User: The target is a transcriptional regulator from Rhodospirillales: MTDTPNPIDIQVGARVKLRRQLLGLSQTDLADSLGLTFQQVQKYEKGTNRVSASKLYQLSQTLDVPVAFFFDGLGGEAAETAEVPALTADAVRLVAAFETIHDQAIRAQVVQITRAISAAQPAAVDERLVSAARQAAE

The starting binder is this nanobody: QVQLQESGGGLVQAGGSLRLSCAASGSIAGFQSLTWYRQAPGKQREWVATMIGTGKTNYASSVEGRFTLSRDNAKNTVYLQMNSLKPEDTAVYYCNLYIDGTRYWGQGTQVTVSS

A model of the two together, with the target as the first chain:
């Protein structure tokens, strides 16, 4: 109970939090649907409390996702997104719009174009280069 | 900036029905969630029902089967149809809209159910 949280429980909790925030639901909303307190939901989201199979099913119904959603990213891909921070407001809007797209091929294309835009952005200025230029100017 | 105006509250006898409206000053298309809360005197605010952007609705167990969410996008209005009302449904009902990453609240409308 007080030991280091299981990485799987951390990932499941992060996915619960992600979907809840996308829908704009409070932790109290989830707690009500589960018959729990919001503090217990907080522990689920942090991965410090395991989500039972029955509660996970209830969450899938409340959050309108398949149960498998909570396990997405496990098995190699999870390392990239396991510790997802809170989304910015514009990121929330983007994801909400994306979730209205149901065609799998179109969804894949949206992800690809977003990655391409991200990769085409100017690289951050090399800090070593900036520091050297500053020193040379003096 | 969106303003919300609740209406449709009032006094009704037990077993009766009311339809609450939540009119938005702007488009509700693309909403992330539409939620009703209620607060009885001396009690904490209680979640009642939510519609998410996909149209799926979820209800508190105390109202499931009796209350129904719906919307009219042309009128930018959300409805809560409340049937088979009980005295324990007496509360101020609040509408909440989550859209474009921002939450908006209405002022509330009083519902009183007499036995």
């Amino acid at each position: 109970m007080t030991d280091t949280p299981n990485p799987i429980d951390i990932q499941v909790g992060a996915r619960v939090k992600l979907r809840r925030q996308l829908l704009g639901l409070s932790q109290t909303d989830l707690a009500d649907s589960l018959g729990l307190t919001f503090q217990q939901v907080q522990k689920y989201e942090k991965g410090t409390n395991r989500v039972s199979a029955s509660k996970l099913y209830q969450l899938s119904q409340t959050l309108d996702v398949p149960v498998a959603f909570f396990f997405d990213g496990l098995g190699g891909e999870a390392a990239e997104t396991a510790e997802v921070p809170a989304l910015t407001a514009d990121a929330v809007r983007l994801v909400a719009a994306f979730e209205t797209i149901h065609d799998q091929a179109i969804r894949a294309q949206v992800v690809q174009i977003t990655r391409a835009i991200s990769a085409a952005q100017p690289a951050a200025v090399d800090e070593r280069l900036v520091s050297a230029a500053r020193q040379a100017a003096e | 900036q969106v303003q919300l105006q609740e209406s449709g509250g009032g006094l009704v006898q037990a077993g009766g029905s009311l339809r609450l409206s939540c009119a938005a000053s702007g488009s509700i298309a693309g909403f992330q969630s539409l939620t009703w809360y209620r607060q009885a005197p001396g009690k904490q605010r209680e979640w009642v029902a939510t519609m998410i952007g996909t149209g799926k609705t979820n209800y508190a167990s105390s109202v499931e089967g009796r209350f129904t969410l719906s919307r009219d996008n042309a009128k930018n209005t959300v409805y809560l149809q409340m049937n088979s009302l009980k005295p324990e449904d007496t509360a101020v009902y609040y509408c909440n809209l989550y859209i474009d990453g921002t939450r908006y609240w209405g002022q509330g409308t009083q519902v009183t159910v007499s036995s």

Where do they meet?

Model: The site is mostly helical, taking in the target's Gln21 to Leu25, Asp29, Asp32, Ser33, Gln61 to Asp64, and a stretch from Ala89 to Ala96. Numbering is sequential along each chain, with no antibody scheme. All structures and binding effects here are computed and would need confirming by experiment.

User: Call the best design so far the template. As a first step, how do you rate K56Y?

Model: Most likely very harmful. In CDR2, the binder's Lys56 hydrogen-bonds to the backbone of target Gln61 and lies against Asp64. With tyrosine, no reliable binding pose emerges. A flexible, positive side chain probably suits this acidic spot better than a neutral ring.

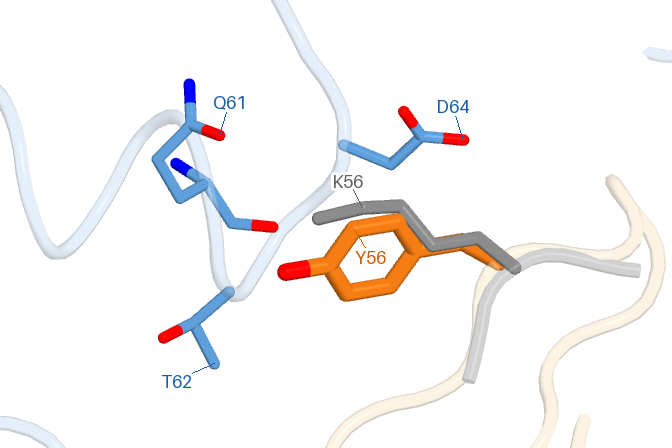
K56Y overlaid on the template's pose near Gln61, Thr62 and Asp64, with the old side chain gray, the new one orange and target residues blue. In every panel, a dashed line is a polar contact in that particular model; the discussion ignores those that don't recur across predictions.

User: What is your verdict on Y98R?

Model: Unfavourable; predicted binding falls sharply. The binder's Tyr98, in CDR3, rests on target Leu23, Gly24 and Val92. Arginine leaves the complex without a dependable pose, perhaps because it brings a charge to a largely nonpolar patch.

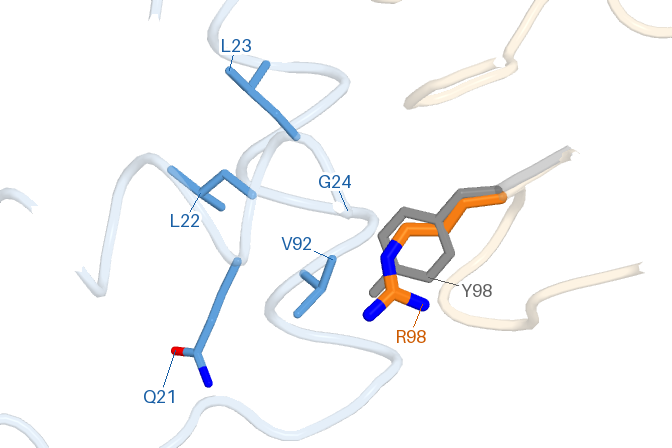
Y98R overlaid on the template's pose, with target Gln21 to Gly24 and Val92.

User: Is the binder improved by Y98N?

Model: It appears not; modelled binding worsens, and the pose is again uncertain. Asparagine is uncharged but small and polar, so it probably cannot cover Leu23 and Val92 as the ring does.

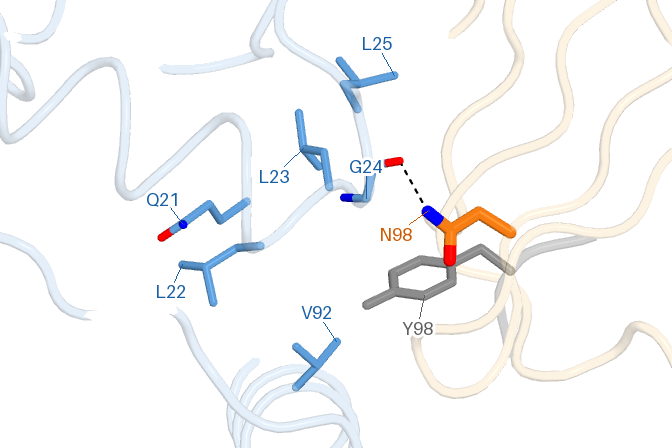
Y98N beside target Gln21 to Leu25 and Val92.

User: Which way does Y98I shift affinity?

Model: Steeply downward, by the prediction, with no clear pose. Isoleucine is hydrophobic, so that property alone seems insufficient. Its branched shape may lack the reach and flat face that tyrosine offers the target around Gly24.

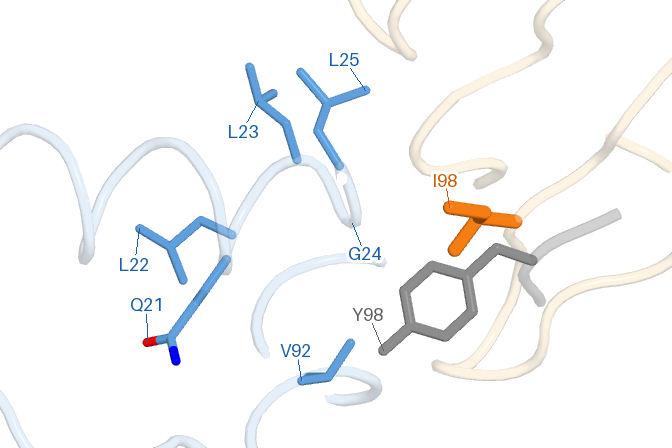
Y98I with target Gln21 to Leu25 and Val92.

User: Is binding impaired by K56M?

Model: Yes, it is predicted to be badly impaired, and the binder has no convincing placement. Methionine resembles lysine in length and flexibility but lacks its amine. Together with the tyrosine result, this suggests that the charge near target Asp64, or the bond to Gln61, is what matters.

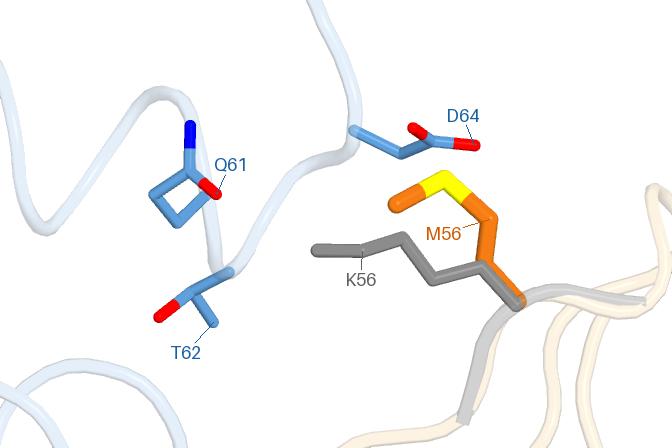
K56M superimposed on the template's pose by target Gln61, Thr62 and Asp64.

User: How would you rate I52G?

Model: Very harmful, most likely. The binder's Ile52, in CDR2, sits against target Leu23 and Asp64, and with glycine no trustworthy pose remains. Removing the side chain presumably uncovers Leu23 and may loosen the loop.

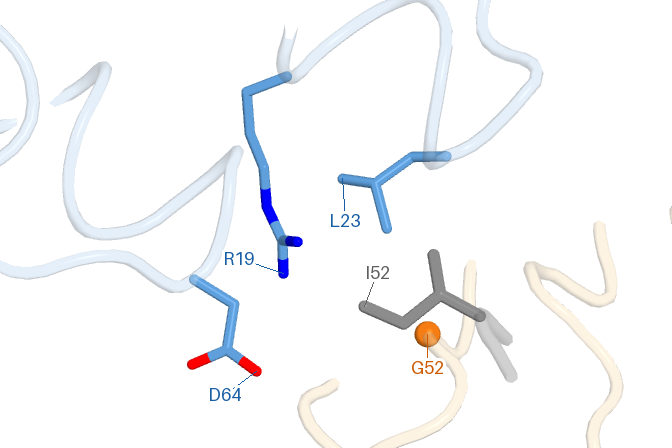
I52G near target Arg19, Leu23 and Asp64.

User: What verdict does T102D get?

Model: Favourable; computed binding goes up. The binder's Thr102, in CDR3, has no lasting contact with the target, whereas aspartate forms a salt bridge with target Arg93. That added charge pair is the likely source of the gain, and Asp102 joins the template.

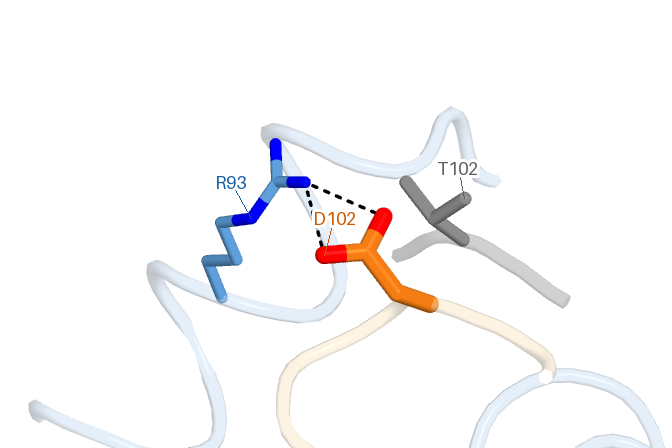
T102D and target Arg93.

User: Does K56F/N58Q/D100R improve the binder?

Model: It appears not; predicted binding is far worse, with no settled pose. In the template, binder Asn58 hydrogen-bonds to the backbone of target Thr62, while Asp100 lies against target Arg93 and bonds to it through its own backbone. Arg100 could repel Arg93, and Phe56 gives up the lysine's amine, but this step cannot apportion blame among the mutations.

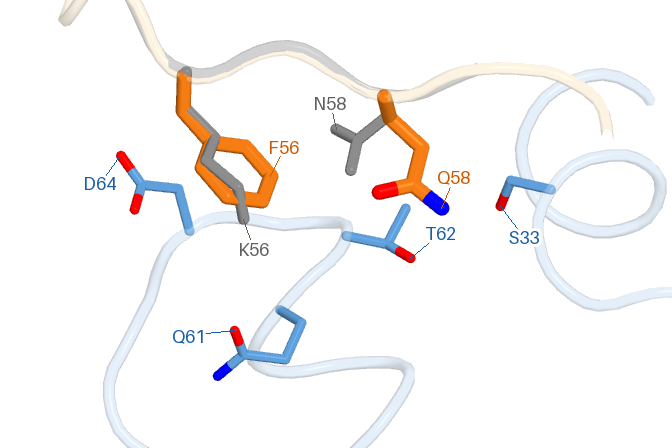
K56F and N58Q laid over the template's pose, with target Ser33, Gln61, Thr62 and Asp64.

User: Predict how S33R/D100I/R103Y moves affinity.

Model: Downward; it likely drops a long way, and no firm pose is found. The binder's Ser33, in CDR1, and Arg103, in CDR3, hydrogen-bond to the target backbone at Leu23 and Gly24 respectively. Bulky Arg33 and differently shaped Tyr103 may not reproduce those bonds, and Ile100 removes an acid beside Arg93. Any of these could contribute.

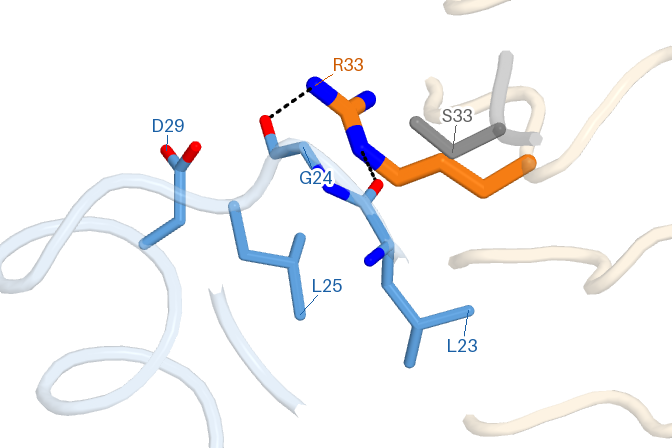
S33R beside target Leu23, Gly24, Leu25 and Asp29.

User: Does T35N impair binding?

Model: Yes, modelled binding is weaker. The binder's Thr35, in CDR1, only grazes target Leu25, and asparagine does the same, so the contacts do not explain the loss.

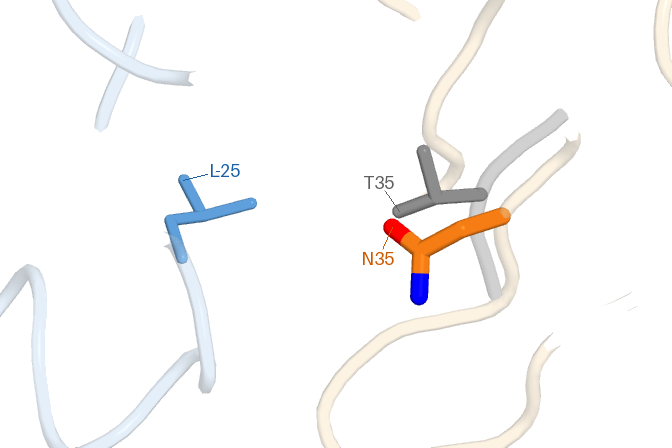
T35N next to target Leu25.

User: Rate N58S as a modification.

Model: Neutral, most likely, so the template keeps Asn58. The shorter serine in CDR2 loses the hydrogen bond to target Thr62 and only brushes that residue. Meanwhile, binder Lys56 gains a hydrogen bond to target Gln61, which may compensate.

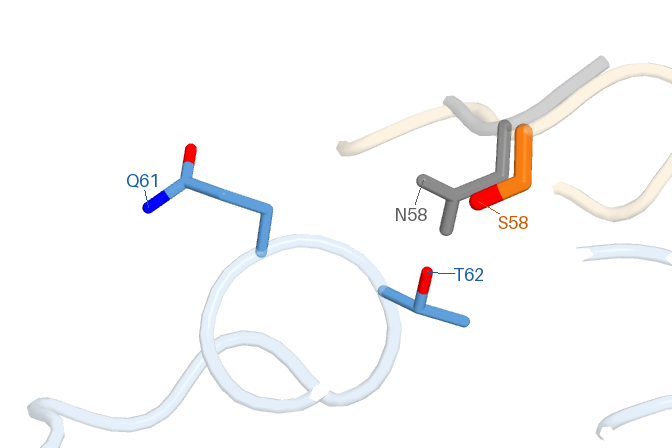
N58S with target Gln61 and Thr62.

User: And your verdict on T35I/Y98K/D100E?

Model: Unfavourable; expected binding goes down. Ile35 now meets target Asp29, but the binder's framework residues Tyr37 and Trp47 lose their packing there. Lys98 keeps contact with target Gly24 and lets go of Leu23. Glu100 still lies against Arg93 but lacks the backbone hydrogen bond. The losses plausibly outweigh the new contact, though no single mutation can be blamed.

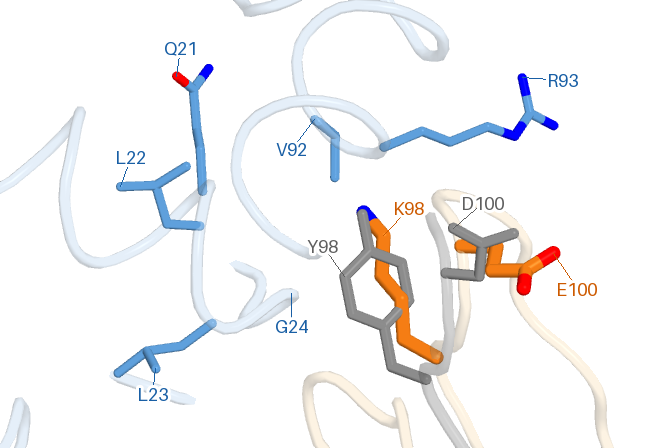
Y98K and D100E among target Gln21 to Gly24, Val92 and Arg93.

User: With Asp102 in the template, does Y98R improve the binder?

Model: It appears not; predicted binding is again much worse. Tyr98 rests on target Leu23 and Gly24 in this template, and arginine yields no credible pose. The added salt bridge seemingly cannot make up for losing the ring.

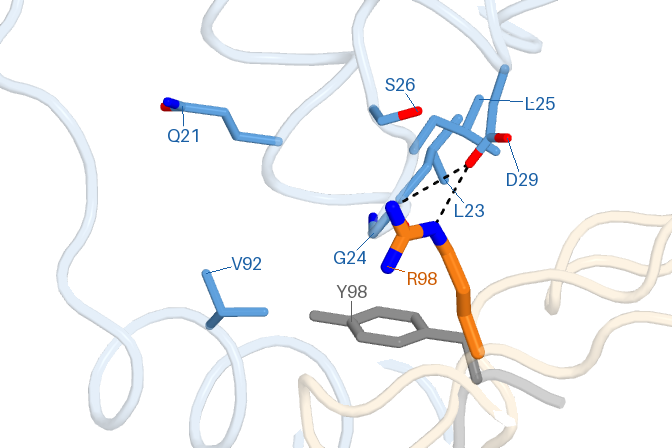
Y98R with target Gln21, Leu23 to Ser26, Asp29 and Val92.

User: In which direction does Y98F shift affinity?

Model: Upward; affinity likely rises. Phenylalanine keeps the packing on target Leu23 and Gly24 and also reaches Val92, which tyrosine contacts in the starting design but not in this template. The patch seems to suit an aromatic ring, and dropping the hydroxyl may let it settle more snugly. Phe98 is carried forward.

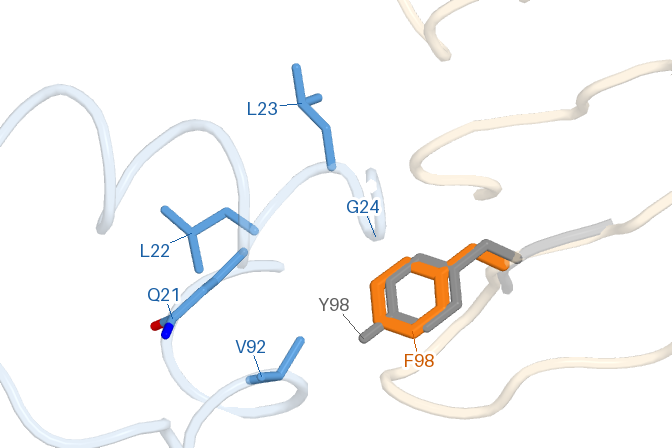
Y98F beside target Gln21 to Gly24 and Val92.

User: Is binding impaired by G30N/I52L/T54S?

Model: Not at all; it is predicted to be enhanced, and all three mutations enter the template. In CDR1, neither Gly30 nor Asn30 makes a stable contact with the target. In CDR2, Leu52 stays on target Leu23 but gives up the contact Ile52 has with Leu63 in the preceding template. Ser54 preserves threonine's hydrogen bond to target Asp64. These contacts do not account for the gain, and the credit belongs to the set.

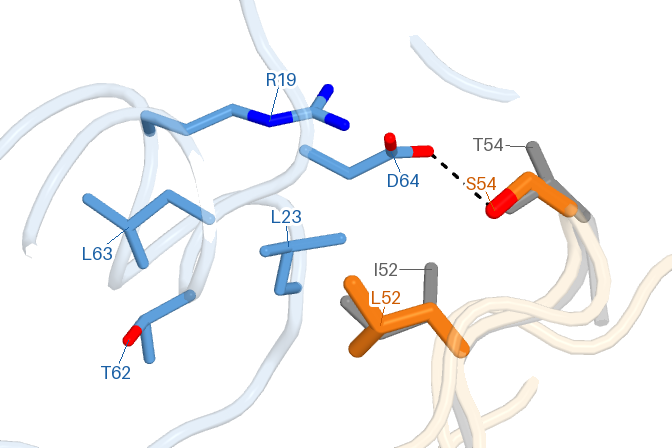
I52L and T54S near target Arg19, Leu23 and Thr62 to Asp64.

User: Which design is best overall?

Model: The one carrying G30N/I52L/T54S/Y98F/T102D. It is predicted to bind far better than the start, with moderate confidence in the modelled interface. Its sequence is: QVQLQESGGGLVQAGGSLRLSCAASGSIANFQSLTWYRQAPGKQREWVATMLGSGKTNYASSVEGRFTLSRDNAKNTVYLQMNSLKPEDTAVYYCNLFIDGDRYWGQGTQVTVSS

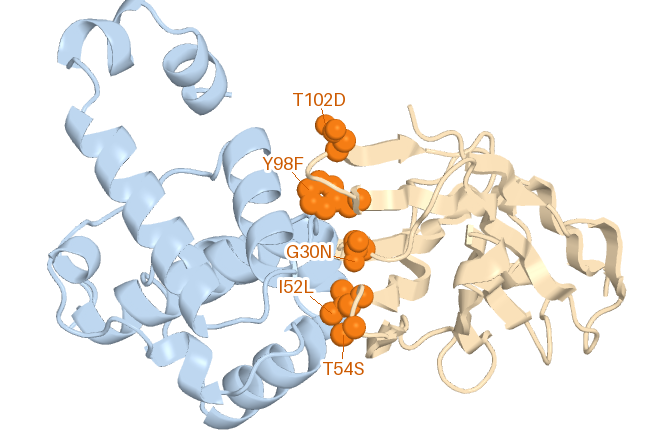
The whole final complex, with the target pale blue, the binder pale orange and side chains that differ from the start as orange spheres.

User: What does this target want from a binder?

Model: The predictions favour nonpolar cover for target Leu23, Gly24 and Val92: an aromatic ring at binder position 98, preferably phenylalanine, and an aliphatic side chain such as leucine at 52. Around that patch, they favour complementary charges, with Lys56 near target Asp64 and Asp102 paired with target Arg93.

The best model also keeps a small hydroxyl side chain at 54 bonding to Asp64, the backbone of Asp100 bonding to Arg93, and binder Ser33 and Arg103 bonding to the target's backbone, though these positions are never varied alone. From the framework, Tyr37 bonds to target Asp29, and Trp47 rests on target Asp32 and Ser33. Position 58 tolerates serine as well as asparagine.

The predictions argue against non-aromatic residues at 98, uncharged replacements for Lys56, glycine at 52 and asparagine at 35.